Client: How does an antibody grip a site where greasy leucines sit among histidine, lysine and glutamate? The target is a copper chaperone-like protein from Leptospira.

Target: MKEIRLTVEGMTCLHCLKTIESALKEAGFTGKANLENREVVYYGKGTTEELSKVKETILKKGYKPE

Starting Fv: VH: EVQLVESGGGLVQPGGSLRLSCAASGFTFSNSEMHWVRQAPGKGLEWVASIYVPEGDTSYADSVKGRFTISADTSKNTAYLQMNSLRAEDTAVYYCARLGGYFYPDIGGYFDYWGQGTLVTVSS VL: DIQMTQSPSSLSASVGDRVTITCRASQSISRFLAWYQQKPGKAPKLLIYSATTLQSGVPSRFSGSRSGTDFTLTISSLQPEDFATYYCQQSNTYSFTFGQGTKVEIK

Computed backbone of the complex, before any changes:
Amino acid sequence: MKEIRLTVEGMTCLHCLKTIESALKEAGFTGKANLENREVVYYGKGTTEELSKVKETILKKGYKPE
Amino acid sequence: EVQLVESGGGLVQPGGSLRLSCAASGFTFSNSEMHWVRQAPGKGLEWVASIYVPEGDTSYADSVKGRFTISADTSKNTAYLQMNSLRAEDTAVYYCARLGGYFYPDIGGYFDYWGQGTLVTVSS
Amino acid sequence: DIQMTQSPSSLSASVGDRVTITCRASQSISRFLAWYQQKPGKAPKLLIYSATTLQSGVPSRFSGSRSGTDFTLTISSLQPEDFATYYCQQSNTYSFTFGQGTKVEIK
């Protein structure tokens, strides 16, 4: 397992941060969000398929993953 | 006038359970983010748990995950902390607090109102 | 977790002194830092949020500043009611962490 980082446009407040963390948890990921750099960190295998699922989860909540 | 009043603290044996209450008044509880922060005797502050009351979204410190449950009852303007499988290291004054800044971009979060605290002692 | 390290752990000062307390974050937290005052037997009281913004009703002798990951609380002229313990708190991540506290005592 390794640390995977995504920049998330629009994650500017604590509510935004909690919305994204909760959505990732429901999708089966352990993620931590940072306000300072608009970054989400999750632990996984780092496969393209896994990353696409994480990005889709974030996008569905109205935020723009990198 | 914003008021937060904790209750439910007391003496409990290791492995026991206790439920704390935080009665809120003077603000719209149903739109708030409520937190528990604890302080072991003679020690610093440790964040414990949060609930965003409108959506029921919760978060927990690793030290209490799986043992504590935060909840809210909007009909009573009250937040709760259910504490199970209590340990000696859970001995503390437990404060409830309201989080400010939750919706504001680039402000961060801060606890603008606190209750008086309720003491939980876990001892054999 | 983001560790918040306060210094000093305690200090002794006289009424009228300029007091400076430092809080260092273990990583960048932008300006997402708050300062609290706590007197014995009482709940913490918010002084400053967003590193530099004074909470309503807090005397102007309190100020906050930031340089990188170092944050400073300054009391320009210490008053008798300012003898207390001071805590910083980060909110860059949602598992908010506090510094260990700085006790300000009467010399």
């Amino acid at each position: 397992m390794k640390e995977i980082r995504l920049t998330v446009e629009g994650m500017t407040c604590l509510h935004c941060l909690k919305t994204i963390e909760s959505a990732l948890k429901e999708a089966g990921f352990t993620g931590k969000a940072n306000l300072e750099n608009r970054e989400v960190v999750y632990y996984g295998k780092g496969t393209t398929e896994e990353l696409s699922k994480v990005k889709e989860t974030i996008l569905k909540k109205g935020y723009k993953p990198e | 006038e914003v008021q937060l009043v904790e209750s439910g603290g007391g003496l409990v044996q290791p492995g026991g359970s206790l439920r704390l209450s935080c009665a809120a008044s003077g603000f719209t509880f149903s739109n708030s983010e409520m937190h528990w922060v604890r302080q072991a005797p003679g020690k610093g502050l440790e964040w414990v748990a949060s609930i965003y009351v409108p959506e029921g979204d919760t978060s927990y410190a690793d030290s209490v995950k799986g043992r504590f449950t935060i909840s809210a009852d909007t009909s009573k303007n009250t937040a709760y902390l259910q504490m199970n499988s209590l340990r000696a290291e859970d001995t503390a004054v437990y404060y409830c607090a309201r989080l400010g800044g939750y919706f504001y971009p680039d402000i961060g979060g801060y606890f603008d109102y606190w209750g008086q605290g309720t003491l939980v002692t876990v001892s054999s | 977790d983001i560790q918040m390290t306060q210094s000093p752990s305690s200090l002794s000062a006289s009424v009228g002194d300029r007091v400076t307390i430092t809080c260092r974050a273990s990583q960048s937290i932008s300006r997402f830092l708050a300062w609290y005052q706590q007197k014995p037997g009482k709940a913490p009281k918010l002084l400053i949020y967003s590193a530099t913004t004074l909470q309503s009703g807090v005397p102007s002798r309190f100020s906050g500043s930031r340089s990188g990951t170092d944050f400073t609380l300054t009391i320009s002229s210490l008053q008798p009611e300012d003898f207390a313990t001071y805590y910083c708190q980060q909110s860059n991540t949602y598992s908010f962490t506090f510094g260990q506290g700085t006790k300000v005592e009467i010399k």

Consultant: It must cover the hydrophobic groups while giving the polar ones partners. Every structure and outcome here is computed, not measured. Antibody residues carry HC or LC, for heavy or light chain, and are numbered sequentially along each chain; unprefixed residues are the target's.

Client: Take HC Y102T, HC F103S and LC S95W. The tyrosine packs on L14 and H15, with backbone hydrogen bonds to both; the phenylalanine meets H15, and the serine grazes K32.

Consultant: Predicted binding is much weaker, with no reliable pose. Removing both rings probably uncovers H15, though the tryptophan could also contribute.

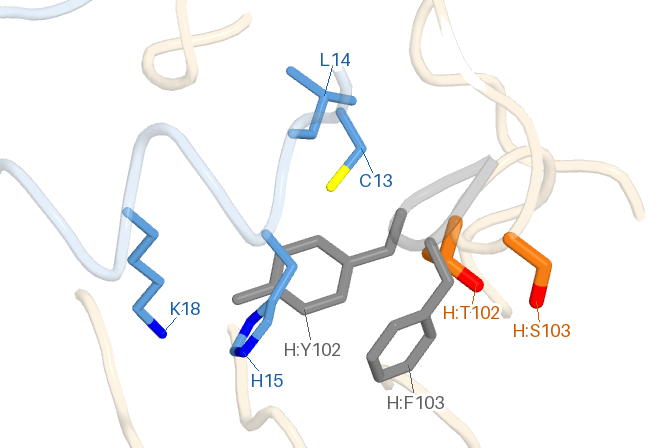
HC Y102T and HC F103S near L14, H15 and K18, with old side chains gray, new ones orange and target residues blue. Each close-up shows one of several predicted models, with close polar atoms joined by dashes; the text follows the consensus of the predictions, so the two can differ.

Client: What about HC S59G and LC Y94F? The serine hydrogen-bonds to K18, and the tyrosine packs against it.

Consultant: Predicted affinity decreases sharply, and placement becomes uncertain. Each substitution removes a hydroxyl, so K18 may need polar company.

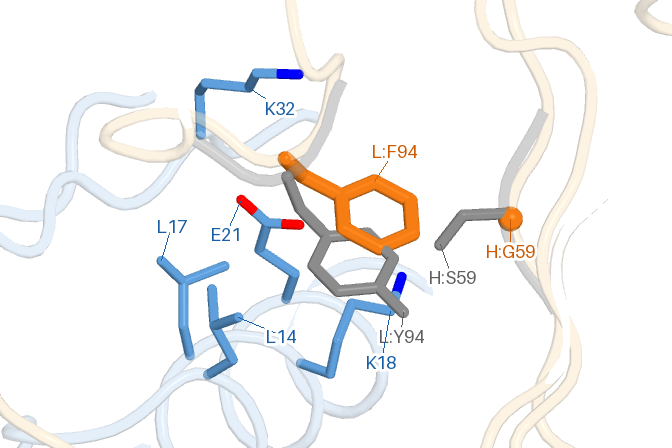
LC Y94F and HC S59G, overlaid on the parent's pose, near L14, L17, K18 and E21.

Client: In LC CDR1, I29 brushes E36 and S30 rests against it. How do LC I29H and LC S30V fare?

Consultant: They are predicted to impair binding severely, leaving no dependable pose. Histidine might disturb the loop, or valine suit the acid poorly.

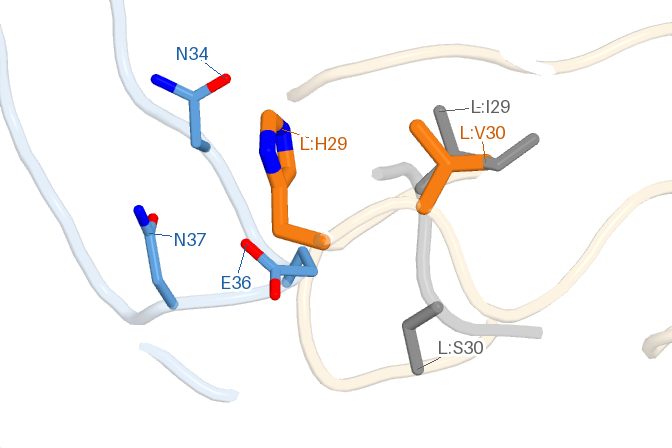
LC I29H and LC S30V, superimposed on the parent's pose, near N34, E36 and N37.

Client: Consider HC D57N, HC D106H and LC S30R. HC D57 skims S22, HC D106 salt-bridges R38 and bonds backbone to backbone with T12, and LC S30 contacts E36.

Consultant: The predicted effect is strongly negative. Arginine near E36 looks complementary, but without a trustworthy pose the cause stays open.

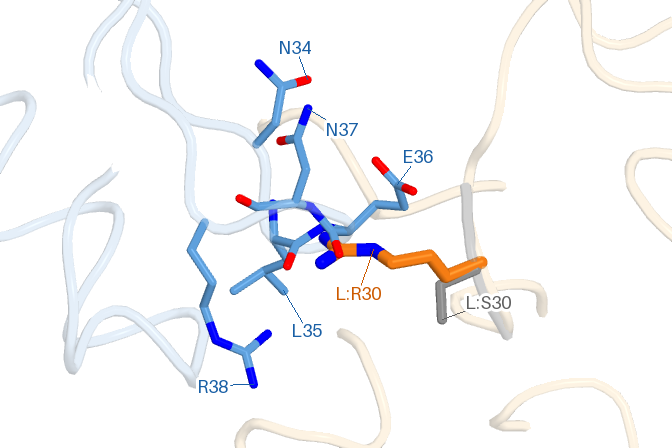
LC S30R, overlaid on the parent's pose, near E36, N37 and R38.

Client: And HC D106P, HC G108L and LC S91N? The aspartate holds T12 and R38; the glycine and serine lie lightly against L14, the serine also against L35.

Consultant: This variant is predicted to bind far more weakly, with no settled pose. Proline lacks a backbone NH and restricts the loop, which might break the T12 pairing; the larger side chains might also crowd L14.

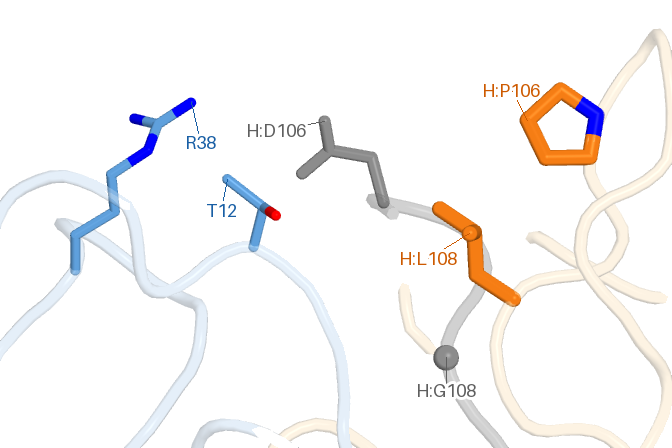
HC G108L and HC D106P, with T12 and R38.

Client: HC E33 has no steady contact, and HC Y52 packs on H15. What follows from HC E33D with HC Y52L?

Consultant: Predicted affinity increases greatly, making this the parent. Leucine still packs on H15, while the aspartate has no steady partner. HC E55 gains a hydrogen bond to H15 and HC D57 packs on S22, though LC S28 and LC N92 stop packing on E36. Smaller side chains may let HC CDR2 settle against the helix.

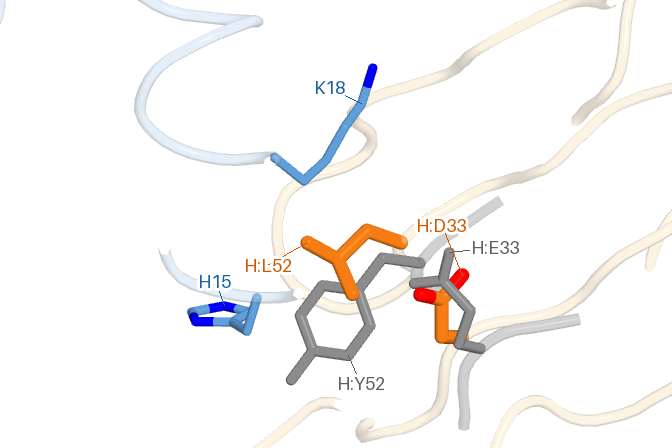
HC Y52L and HC E33D beside H15 and K18.

Client: Next come HC E55H, HC D57T and LC S28N. The original residues hydrogen-bond to H15, S22 and E36, respectively.

Consultant: Predicted binding is far weaker, and no convincing pose emerges. Disturbing these polar partners together may be too much.

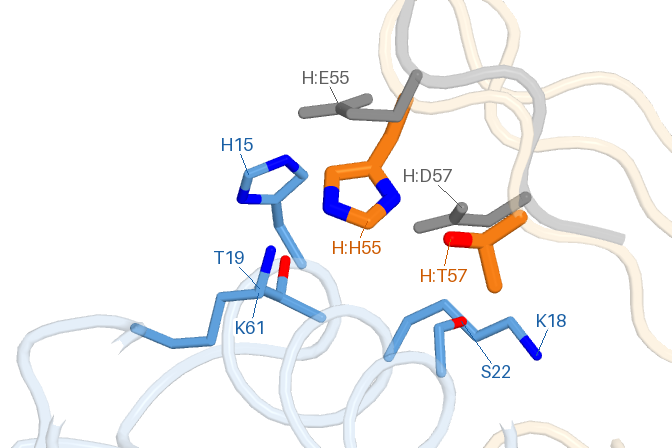
HC E55H and HC D57T, laid over the parent's pose, near H15, K18 and S22.

Client: In HC CDR3, try Y102R, Y104S and D106N. HC Y102 holds L14 and H15, HC Y104 grazes T12 and C13, and HC D106 binds T12 and R38.

Consultant: The predicted effect is positive, and all three carry forward. Arginine keeps the backbone bonds and H15 packing, adding a hydrogen bond to H15 as HC E55 loses its own. Serine remains peripheral. Asparagine keeps T12 and hydrogen-bonds to R38, so the salt bridge appears dispensable. Packing on L14 lessens, and no single substitution can take the credit.

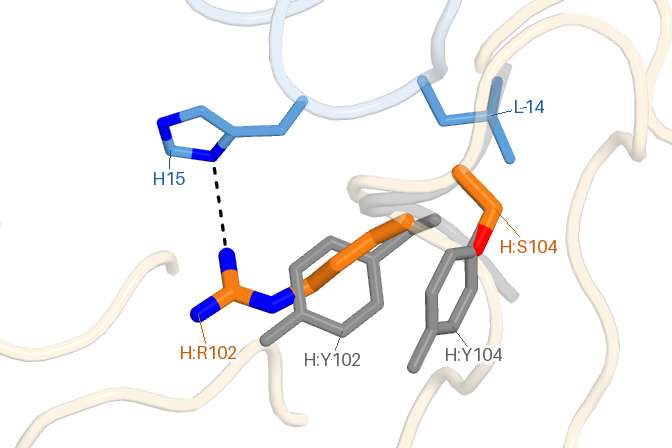
HC Y102R and HC Y104S beside L14 and H15.

Client: What of HC T58L, HC P105K and LC N92I? The threonine has a backbone bond to K18, the proline brushes T12 and C13, and the asparagine bonds to the backbone of L35 and E36.

Consultant: Predicted affinity decreases steeply. Leucine keeps the K18 bond and lysine packs on T12. Isoleucine packs on N34, L35 and E36, but retains only the backbone-to-backbone bond with L35, and LC S30 leaves E36. Packing probably cannot replace the amide's hydrogen bonds, though losing proline may also matter.

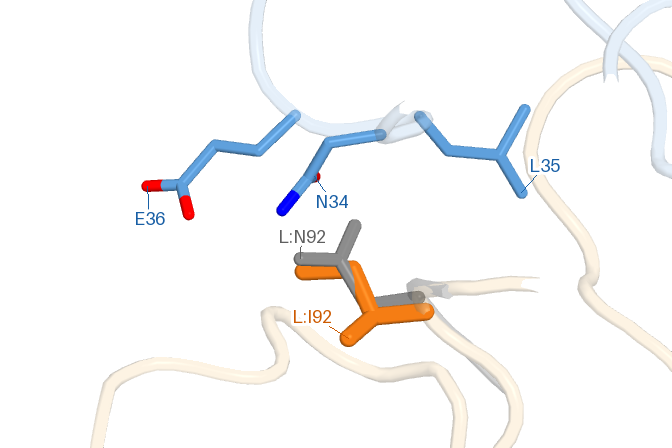
LC N92I beside N34, L35 and E36.

Client: How about HC D57E and LC S30G? The aspartate packs on and hydrogen-bonds to S22; the serine lies against E36.

Consultant: Predicted binding is essentially unchanged, so the parent stays. Glutamate only packs on S22, glycine scarcely reaches E36, and HC R102 stops packing on H15. LC F32 now meets E36, perhaps compensating.

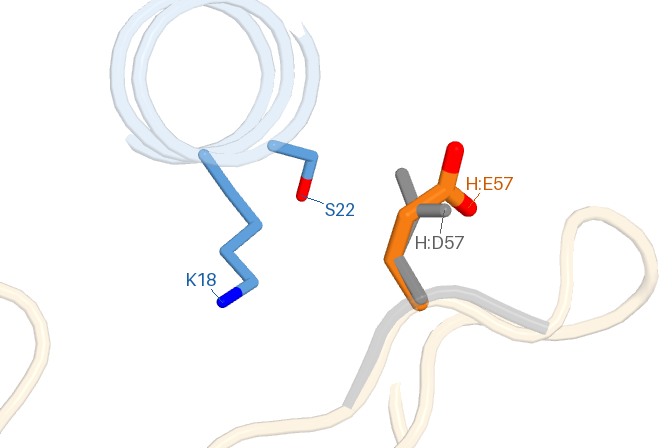
HC D57E near K18 and S22.

Client: Then HC R102F and HC S104D? Arginine has the backbone bonds, plus packing and a hydrogen bond with H15; serine skims T12 and C13.

Consultant: They are predicted to impair binding. Phenylalanine keeps the backbone bonds and packing but loses that extra hydrogen bond, although HC E55 regains one to H15. Aspartate stays marginal. A polar tip may suit HC 102 better, or the added acid may be unfavorable.

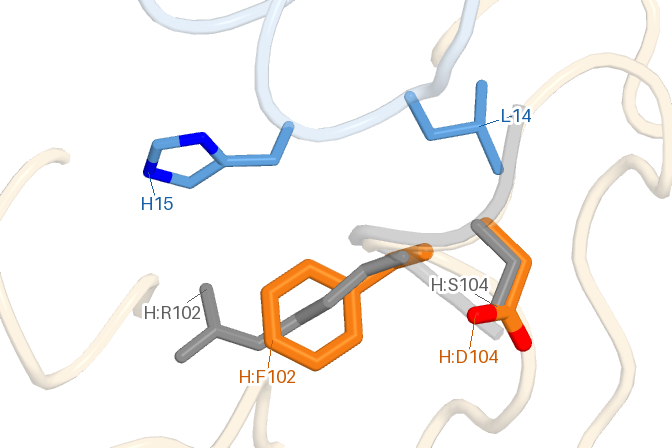
HC R102F and HC S104D, with L14 and H15.

Client: Consider HC V53L, HC G101S and LC F96L. Only the phenylalanine has a steady contact, with L14.

Consultant: This variant is predicted to bind more tightly and becomes the parent. LC L96 still packs on L14, and the HC substitutions make no steady contact. HC D33 and HC E55 gain hydrogen bonds to H15, while bonds from HC D57 to S22, HC T58 to K18 and HC R102 to L14 disappear. The benefit may come indirectly, from reseating around H15.

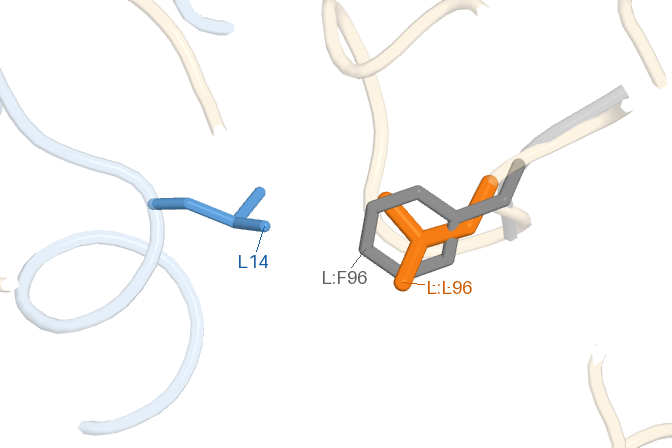
LC F96L beside L14.

Client: And HC S104A with LC L96Q? The serine grazes T12 and C13, and the leucine packs on L14.

Consultant: The predicted effect is negative. Both new residues keep those contacts, but LC T93 loses N34 and LC Y94 loses L17, despite new packing on T12 and E36. A polar amide is probably a poorer neighbor for L14.

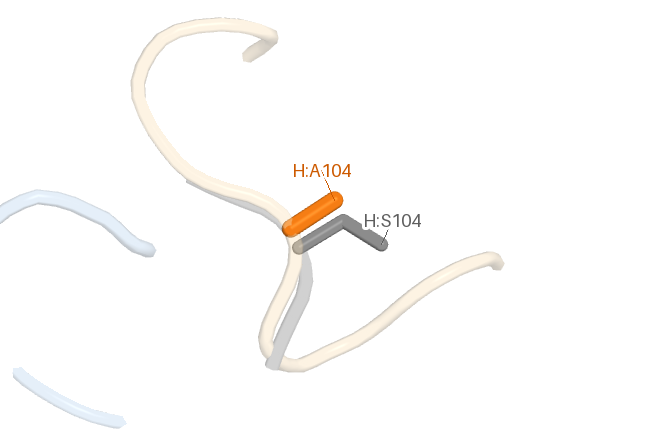
HC S104A, with no target residue close enough to draw.

Client: What happens with HC L52I, HC G108A and LC S28G? The leucine packs on H15 and K18, the glycine brushes L35, and the serine hydrogen-bonds to E36.

Consultant: Predicted binding is much weaker. Isoleucine keeps its partners, but alanine has no steady contact and the E36 bond goes. HC F103 loses H15, HC N106 its T12 bond and LC L96 its L14 packing, while HC D57 nears the like-charged E26. Despite some new H15 contacts, this suggests a broadly shifted fit.

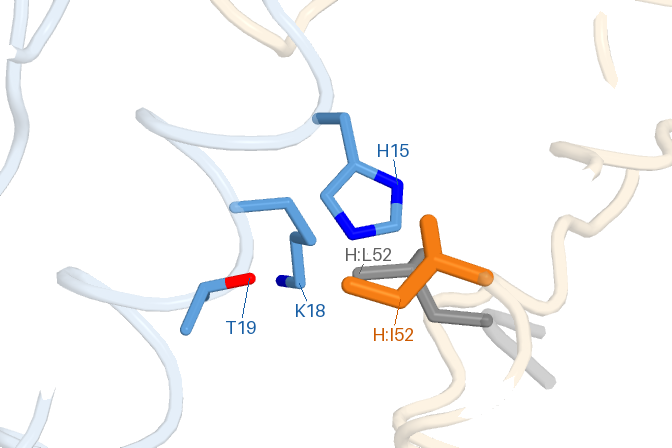
HC L52I near H15, K18 and T19.

Client: Take HC F103L and LC Y94E. The phenylalanine packs on H15; the tyrosine covers L14, L17 and K18.

Consultant: Predicted affinity decreases substantially. Leucine retains H15. Glutamate contacts K18, including through a backbone hydrogen bond, but abandons both leucines and lies against E21. Lost hydrophobic cover and charge repulsion are plausible causes.

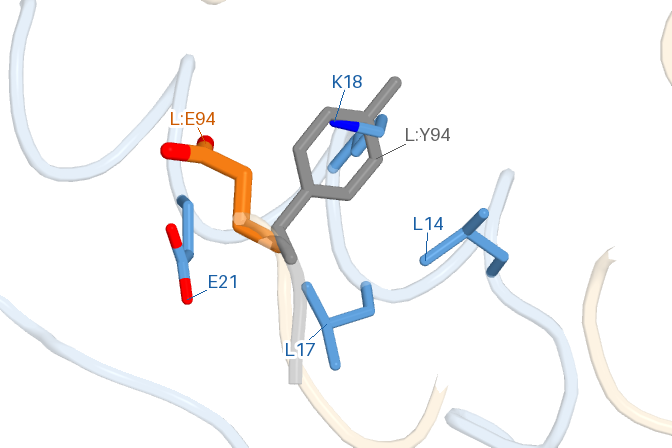
LC Y94E among L14, L17, K18 and E21.

Client: What about LC S91F and LC N92Q? The serine lightly contacts L14 and L35, and the asparagine bonds to the backbone of L35 and E36.

Consultant: They are predicted to impair binding greatly, with no credible pose. The ring may not fit, or the longer amide may miss its partners.

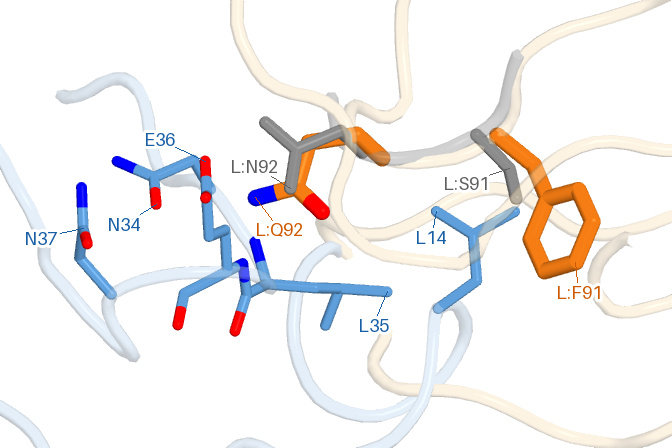
LC N92Q and LC S91F, overlaid on the parent's pose, near L14, N34, L35 and E36.

Client: Which design comes out best overall?

Consultant: The one carrying HC E33D, Y52L, V53L, G101S, Y102R, Y104S and D106N, plus LC F96L. Its predicted binding is much stronger than the starting design's, with a confidently modelled interface.

Final Fv: VH: EVQLVESGGGLVQPGGSLRLSCAASGFTFSNSDMHWVRQAPGKGLEWVASILLPEGDTSYADSVKGRFTISADTSKNTAYLQMNSLRAEDTAVYYCARLGSRFSPNIGGYFDYWGQGTLVTVSS VL: DIQMTQSPSSLSASVGDRVTITCRASQSISRFLAWYQQKPGKAPKLLIYSATTLQSGVPSRFSGSRSGTDFTLTISSLQPEDFATYYCQQSNTYSLTFGQGTKVEIK

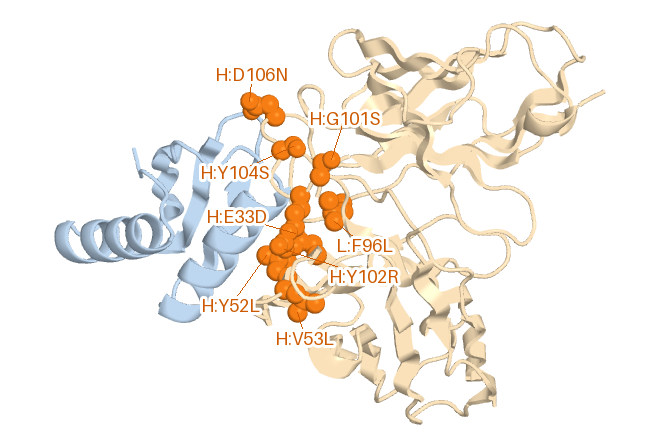
The final complex, with the target pale blue, the binder pale orange and side chains changed from the start as orange spheres.

Client: So what does this target want?

Consultant: The predictions favor surrounding H15 with packing from HC L52, HC R102 and HC F103, and hydrogen bonds from the acids HC D33 and HC E55. L14 suits hydrophobic partners such as HC L99, LC L96 and LC Y94, whose ring also covers L17 and K18. Small hydroxyl residues at HC 59 and LC 28 serve K18 and E36. Asparagines at HC 106 and LC 92 sit against the backbone at T12 and L35–E36, with LC F32 packing on L35.

The predictions disfavor acid near E21, polar side chains against L14, stripping the cover from H15, and added bulk at LC 91 or HC 108. Since every variant combines substitutions, these preferences for individual positions remain inferences.